A binder for this site on a HEAT repeat domain-containing protein from Sphingomonas has to satisfy several kinds of chemistry at once. The mostly helical surface mixes greasy side chains, which are best hidden from water, with charged ones, which are costly to bury without a partner, and it includes a short strand. All structures and effects on binding described here were a model's predictions, presumably reasonable but never measured.

The target sequence: MMMARQKSIGASDLMAELQSDPEWVEQERQRREKHKASVDRLQQEMAPEKGPLMADLAEAGFHIESVWDFVNTSDSYPEAIPVLLKHLPLMTHPVLRQGIGRALAVAEAQGLAGPALLAELRREHDAETRWVFANTLTIVADRKDAEQLRAMLDDPRYEDVRERLHQALKNVS

The starting design, a 79-residue minibinder: MRRRSGFAELNRQERRRNRRRAAEYAAQVLNDPEVIEPSPEDREIIEDIVEYYEDHGIEFTEEDEEMVRSLKAILAMQD

Predicted structure:
């Protein structure tokens, strides 16, 4: 059976077509420069808190460039969990708090990370970070966390994350 | 307030699965000029990742950044 028509283009042919357009080339250069500057700025902001975290992780055997390397790996890292829990309450930068929060969303942290995440959620004001902590609780909370979860579900301060906290309670019940 | 990307609301395993599907599509397009369009589900996954990357690029590896750049170009050609 023959294909009725071809609608696709390979990435190399696509790149050649775009590279021949001077307006696209200049816009892409500007986007890349803006993106790099933004990343560099965030790295500078995080450096005072990231350094001690990376040092403790290295002592535990983890030689990574960013906590997001844990989020992006398929590998297990049970020996990193205590280090992440130590540093979570010490972080103020939202990228680091969110990165640690997501890195803790693993089976190895179940039964261990619940109390710390509940404590940090109670004092966290950033909506995205609050969602991350509540979402991680759906993975790592256990039965001992159920009473605090029920209390939060009745508290209007947690309305923004109520659905996630409800799921966490359901998972441990 | 800006709505969160669908990618932002994925757990670690879901993020990994969707990045893999997006990378597989990008690789298919690179290696086979007869690949025409992603499935509707794959298109939504790809668009969520591209949208998420714009404000969260620091979370991505160099390999993922190259994948996202390819996906942006592919989506632009299909519009």
């Amino acid at each position: 059976m023959m294909m009725a028509r071809q609608k696709s283009i390979g990435a190399s042919d696509l790149m050649a077509e775009l590279q021949s357009d001077p307006e696209w080339v200049e816009q892409e250069r500007q986007r890349r420069e803006k993106h790099k500057a933004s990343v560099d700025r965030l790295q500078q902001e995080m450096a005072p808190e990231k350094g001690p975290l990376m040092a403790d992780l290295a002592e535990a055997g983890f030689h990574i460039e960013s906590v997001w390397d844990f989020v992006n790996t398929s590998d297990s890292y049970p020996e990193a969990i205590p280090v992440l829990l130590k540093h979570l309450p010490l972080m103020t930068h939202p990228v680091l708090r969110q990165g640690i929060g997501r890195a803790l969303a693993v089976a190895e942290a179940q039964g261990l990370a619940g109390p710390a995440l509940l404590a940090e959620l109670r004092r966290e004001h950033d909506a995205e970070t609050r969602w991350v902590f509540a979402n991680t609780l759906t993975i790592v909370a256990d039965r001992k966390d159920a009473e605090q979860l029920r209390a939060m579900l009745d508290d209007p301060r947690y309305e923004d994350v109520r659905e996630r906290l409800h799921q966490a309670l359901k998972n441990v019940s | 307030m800006r709505r969160r990307s669908g990618f932002a609301e994925l757990n670690r395993q879901e993020r990994r699965r969707n990045r893999r599907r997006a990378a597989e599509y990008a690789a298919q397009v690179l290696n086979d000029p007869e690949v025409i369009e992603p499935s509707p589900e794959d298109r939504e996954i790809i668009e969520d990742i591209v949208e998420y990357y714009e404000d969260h690029g620091i979370e991505f590896t160099e390999e993922d950044e190259e994948m996202v750049r390819s996906l942006k170009a592919i989506l632009a050609m299909q519009d």

Each variant was built on the parent sequence, meaning the best design up to that point, and compared with it. Mutated residues always belong to the binder.

## Variant 1

With phenylalanine in place of Glu9, methionine in place of Arg16 and glutamate in place of Arg19, the binder was predicted to bind far more loosely. Loop residue Glu9 had rested on the target's Trp131, while in the first helix Arg16 had touched target Ser74 and Arg19 had hydrogen-bonded to target Asn72. No reliable complex emerged, so the cause could not be traced.

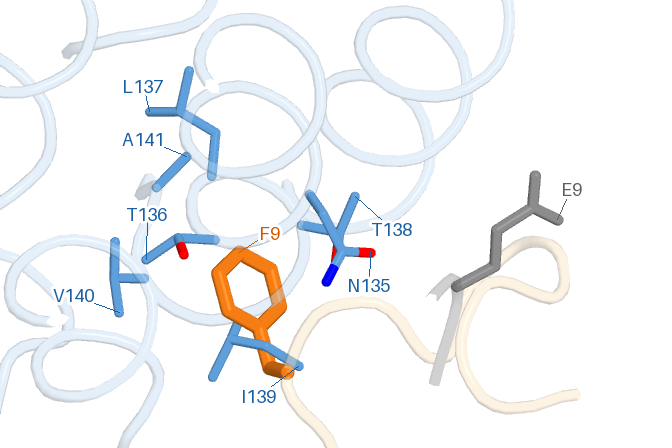
Phenylalanine in place of Glu9, laid onto the parent's pose with target residues Asn135 to Ala141; old side chains are gray, new ones orange and the target's blue. These views use one predicted model apiece and draw its polar contacts as dashes; the description keeps to bonds found in a majority of the models.

## Variant 2

Here glutamine stood in place of Arg16, isoleucine in place of Val29, valine in place of Ile58 and arginine in place of Ala73. Predicted binding was greatly diminished, and the binder's placement became uncertain. Ile58, in a loop, had lain against the target's Val39, Leu42 and Gln43, and Ala73, in the third helix, against its Leu14. A charge beside that leucine may have been costly.

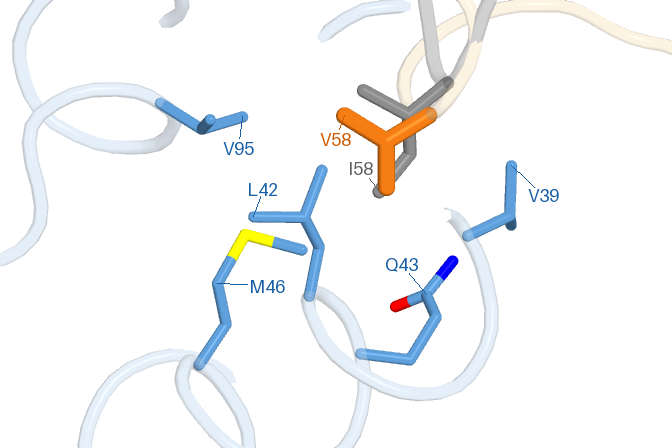
Valine in place of Ile58, laid onto the parent's pose with target Val39, Leu42, Gln43 and Met46.

## Variant 3

With leucine in place of both Ile58 and Ala73, computed affinity turned out lower. Leu58 kept its predecessor's contacts and added the target's Met46, but Leu73 met target Met15 instead of Leu14. The binder's Arg69 and Met77 also lost their packing against target Arg32 and Ile9, respectively, suggesting that the third helix had been nudged aside.

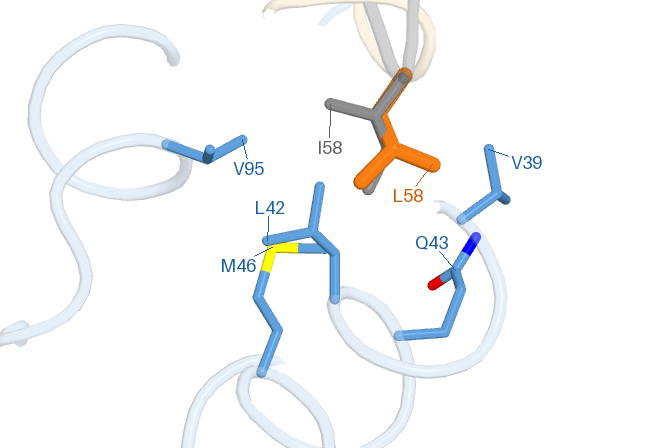
Leucine in place of Ile58, with target Val39, Leu42, Gln43 and Met46.

## Variant 4

Given glutamine in place of Arg4, glycine in place of Ala8, tyrosine in place of Arg19 and proline in place of Glu65, the complex was expected to form much less readily. No dependable arrangement was found. Arg4 had leaned on the target's Trp131, and the backbone of Ala8 had bonded to its Arg102. Glycine may have loosened that loop, or proline strained the third helix.

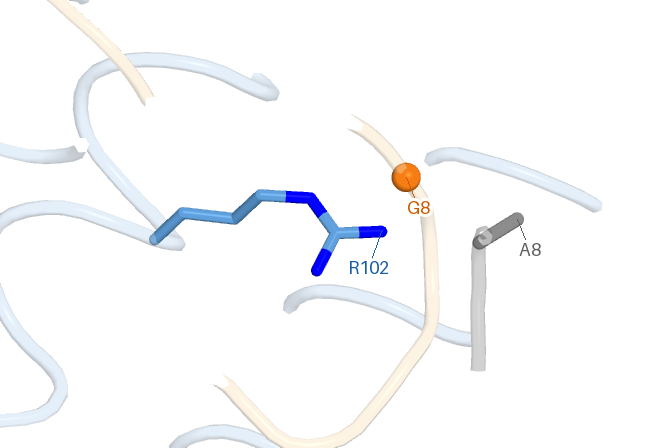
Glycine in place of Ala8, laid onto the parent's pose with target Arg102.

## Variant 5

The form with alanine in place of Glu9 and aspartate in place of Asn11 performed far worse than the parent in the prediction, which could not position it reliably. Alanine offers little surface to the target's Trp131. Asn11 had hydrogen-bonded to target Asn135, and aspartate, though similar in shape, is charged and cannot donate a hydrogen bond. Either change could have mattered.

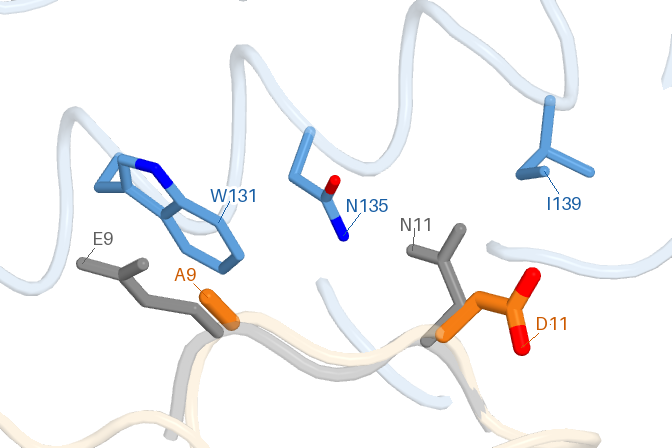
Aspartate in place of Asn11 and alanine in place of Glu9, laid onto the parent's pose with target Trp131 and Asn135.

## Variant 6

After glutamine was put in place of Glu9, aspartate in place of Asn11, valine in place of Leu30 and isoleucine in place of Glu59, the binder was expected to bind far more loosely. Leu30 had touched the target's Ala11, and loop residue Glu59 had met its Trp68 and Asn72. Without a trustworthy structure, the recurrence of Asp11 was suggestive but not conclusive.

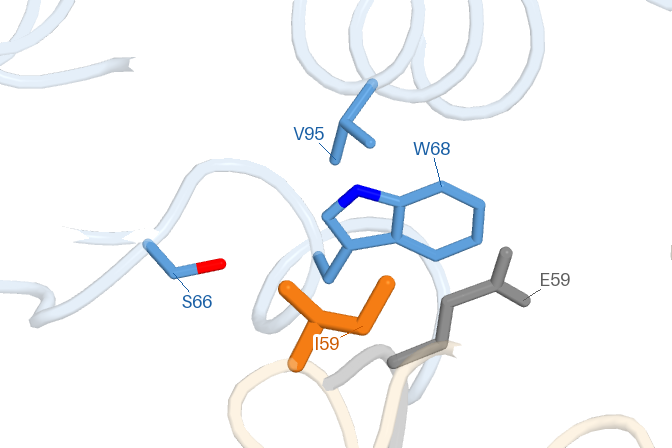
Isoleucine in place of Glu59, with target Ser66, Trp68 and Val95.

## Variant 7

This variant had proline in place of Gly57 and valine in place of Ala73, and modelled binding was enhanced. Glycine had only grazed the target's His35, whereas the proline ring lay against both His35 and Val39. Val73 extended alanine's contact with target Leu14 to Met15 and Leu18, apparently filling this greasy patch more fully.

The binder's Glu66 and Arg69 also gained salt bridges to target Arg32 and Glu28, respectively, although a little packing was lost elsewhere. Neither mutation was tested alone, and both entered the parent sequence.

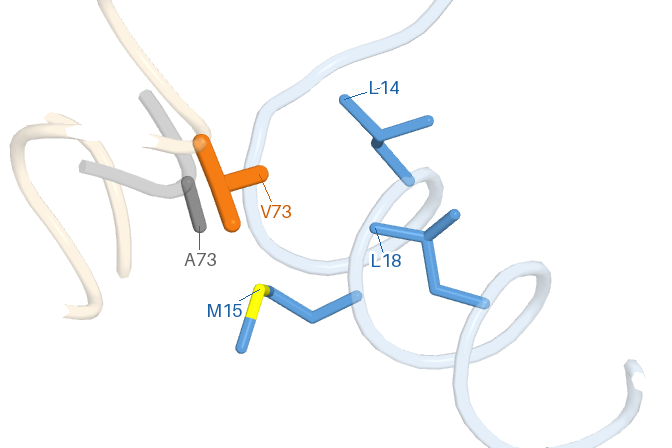
Valine in place of Ala73, with target Leu14, Met15 and Leu18.

## Variant 8

Predicted affinity with proline in place of Ile58 and arginine in place of Glu66 was much lower, and no binding arrangement was convincing. Ile58 had been nestled against the target's Gln43 and Met46. Glu66 had paired with target Arg32, so reversing its charge may have turned attraction into repulsion.

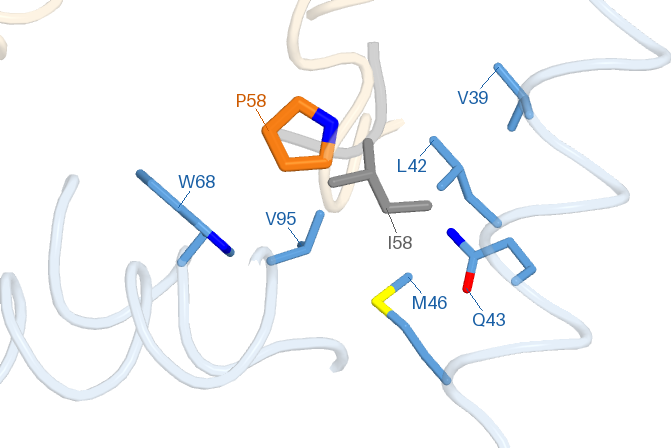
Proline in place of Ile58, with target Val39, Leu42, Gln43 and Met46.

## Variant 9

With arginine in place of Ile58 and glutamate in place of Gln78, the complex was predicted to form far less readily, and its geometry was unresolved. Gln78 had merely brushed the target's Lys7. The likelier cause was Arg58, which brought a charge to the largely nonpolar surface around target Met46.

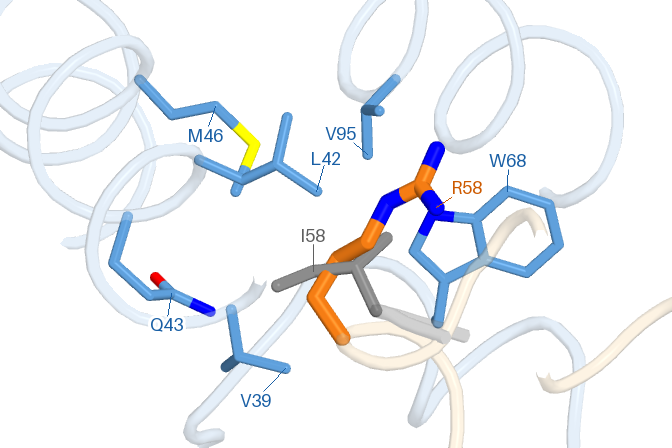
Arginine in place of Ile58, with target Val39, Leu42, Gln43 and Met46.

## Variant 10

The form carrying asparagine in place of Pro57, aspartate in place of Glu66 and methionine in place of Val73 fared far worse in the model, which found no secure fit. All three positions had recently gained contacts. Asparagine is more polar than proline, aspartate has less reach toward target Arg32, and methionine may have been too long for the patch around target Leu14.

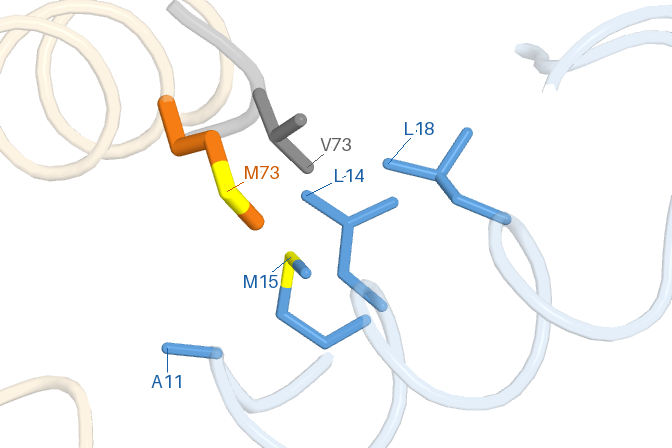
Methionine in place of Val73, with target Leu14, Met15 and Leu18.

## Variant 11

With glutamate in place of both Arg19 and Arg69, methionine in place of Glu59 and valine in place of Glu66, the binder was predicted to bind much more loosely. These mutations removed the side chains that bonded to the target's Asn72, Glu28 and Arg32, and altered the one touching its Trp68. The structure was too uncertain to show which mattered.

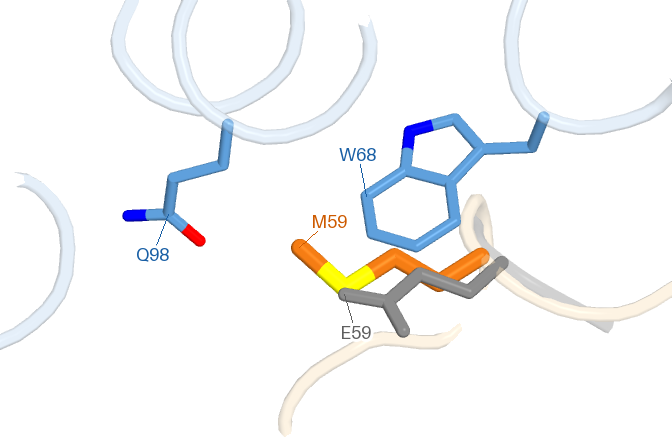
Methionine in place of Glu59, with target Trp68 and Gln98.

## Variant 12

Here asparagine stood in place of Arg19, methionine in place of Glu37 and leucine in place of Ile74. Computed binding was diminished. The shorter Asn19 lost arginine's hydrogen bond to the target's Asn72, Met37 only skimmed target Lys7, and Leu74 made no lasting contact. The binder's Glu54 replaced its Tyr53 in bonding to target His35, but other packing was lost.

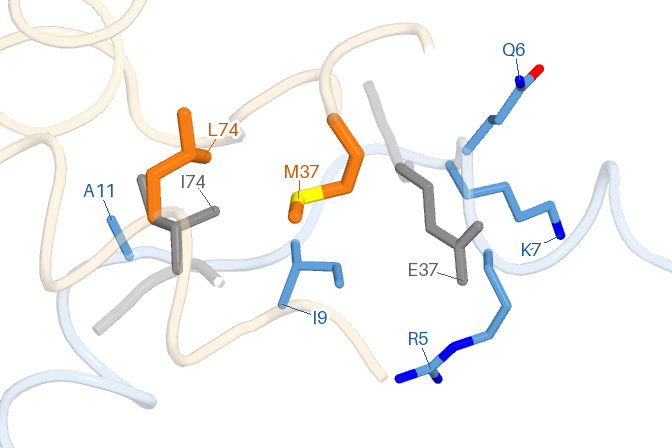
Methionine in place of Glu37 and leucine in place of Ile74, with target Gln6, Lys7, Ile9 and Ala11.

## Variant 13

With arginine in place of both Glu9 and Glu66, proline in place of Ile58 and glutamate in place of Arg69, predicted affinity came out lower. Arg9 still lay on the target's Trp131, and Pro58 touched its Leu42 and Met46. Arg66 lost the salt bridge to target Arg32, while Glu69 paired with target Arg31 but sat near the like-charged Glu28.

Both mutations of variant 8 were present, yet the drop was smaller. Perhaps Glu69 partly restored the charge balance.

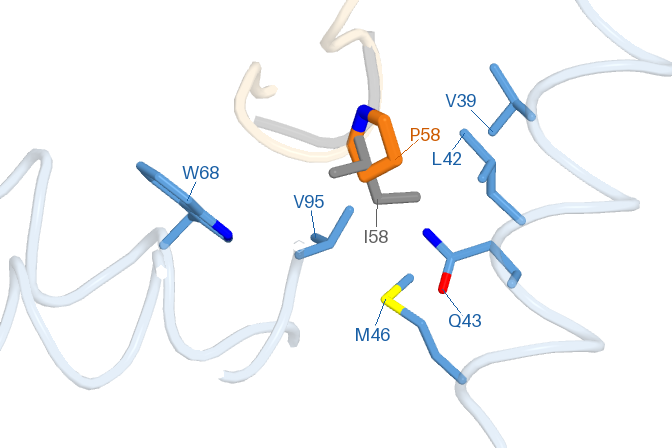
Proline in place of Ile58, with target Val39, Leu42, Gln43 and Met46.

## Variant 14

Given leucine in place of Arg4, lysine in place of Glu9 and arginine in place of Lys72, the complex was expected to form more readily. Neither Arg4 nor Lys72 had held a steady contact in the parent. Leu4 now settled against the target's Glu128 and Trp131, and Lys9 kept the contact with that ring.

In the third helix, Arg72 formed a salt bridge with target Glu28 and lay along target Arg31 despite their like charges. These gains presumably outweighed losses, including the packing of binder Pro57. All three mutations were carried forward.

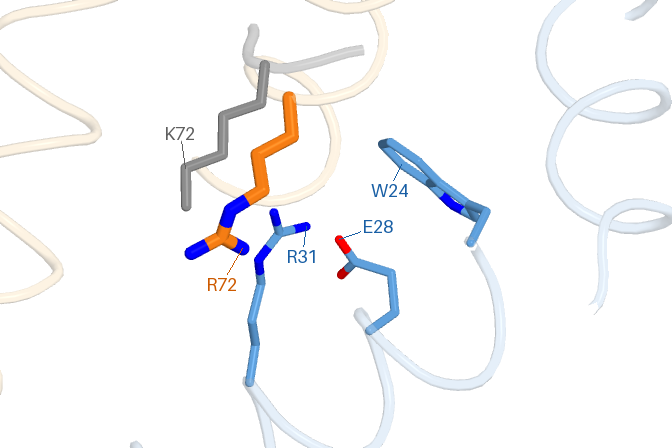
Arginine in place of Lys72, with target Trp24, Glu28 and Arg31.

## Variant 15

The form with tyrosine in place of Ala8, arginine in place of Tyr53 and serine in place of Arg69 was predicted to perform worse than the parent. Tyr8 reached the target's Glu128 and Trp131, but the binder's Leu4 lost both, suggesting competition for one surface. Arg53, in the second helix, preserved the contacts with target His35. Ser69 made little contact, and binder Val73 lost target Leu14.

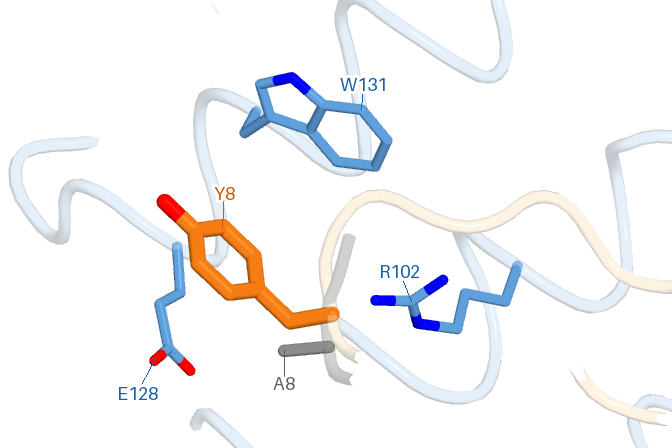
Tyrosine in place of Ala8, with target Arg102, Glu128 and Trp131.

## Variant 16

After threonine was put in place of Arg15 and leucine in place of Ala76, the binder was predicted to bind more loosely. Thr15 removed a positive charge near the target's Arg102 but hardly touched it. Ala76 had fitted against target Leu18 and Trp24, which the larger leucine only grazed, and binder Arg72 lost its salt bridge. The extra bulk may have shifted the third helix.

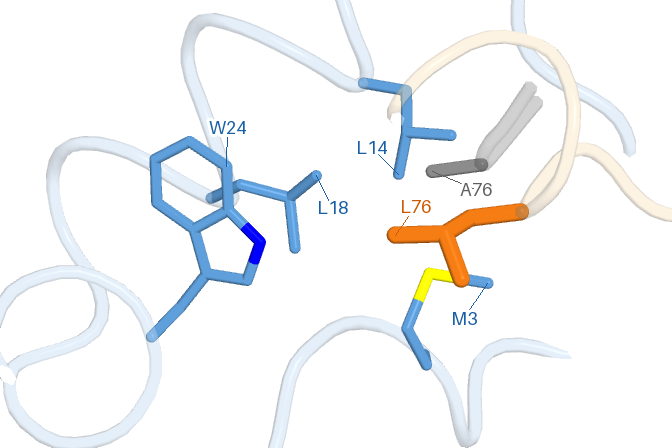
Leucine in place of Ala76, with target Leu14, Leu18 and Trp24.

## Variant 17

This variant had alanine in place of Leu10, glycine in place of Pro33, serine in place of Glu59 and leucine in place of Met77. Predicted binding was enhanced. Ser59 stayed against the target's Trp68 and regained a backbone hydrogen bond to its Asn72, while Gly33 kept the backbone bond to target Ala11. Ala10 remained marginal, and Leu77 gave up the contact with target Leu14.

Elsewhere, binder Arg15 engaged target Val71 and Asn72, and binder Asp32 bonded to the backbone of target Ser12. The benefit may therefore have been indirect. All four mutations were kept.

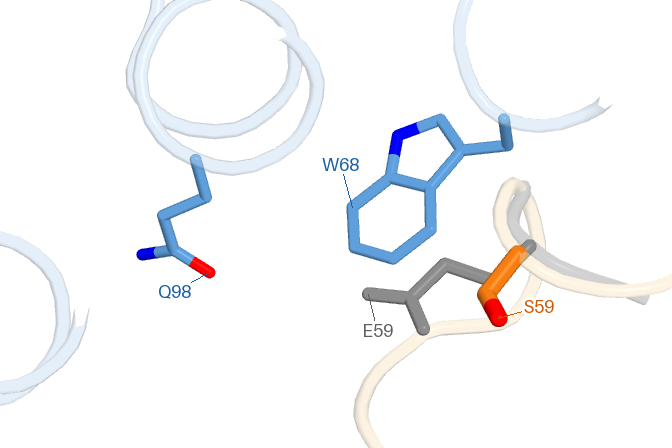
Serine in place of Glu59, with target Trp68 and Gln98.

## What the predictions favored

Variant 17 was the best design overall, with a confidently modelled interface and predicted binding far better than at the start.

Its sequence: MRRLSGFAKANRQERRRNRRRAAEYAAQVLNDGEVIEPSPEDREIIEDIVEYYEDHPISFTEEDEEMVRSLRVILALQD

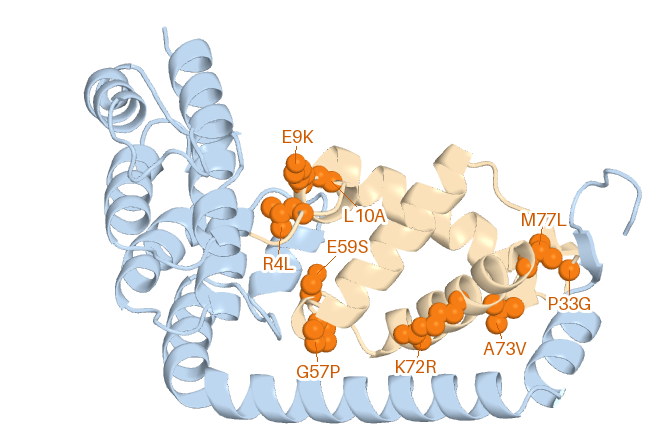
The final complex, with the target pale blue, the binder pale orange and side chains that differ from the start as orange spheres.

Because mutations always came in groups, preferences at single positions remained inferences. The predictions favored closely fitted nonpolar side chains on the binder: Val73 and Ala76 at the patch around target Leu18, Pro57 and Ile58 against target Val39 and Leu42, and Leu4 beside Lys9 on target Trp131.

Polar contacts surrounded these. Binder Asn11 bonded to target Asn135, Arg12 and Arg15 to the stretch from target Phe70 to Tyr77, and Tyr53 to target His35. Binder Arg72 and Glu65 paired with target Glu28 and Arg32, respectively, and the backbone of binder residues 33 to 37 ran along the target's strand.

The changes to avoid were those seen only in variants predicted to bind less well: replacing binder Ile58 or Arg19, exceeding valine's size at position 73 or alanine's at 76, putting aspartate at 11, and removing the glutamate at 66.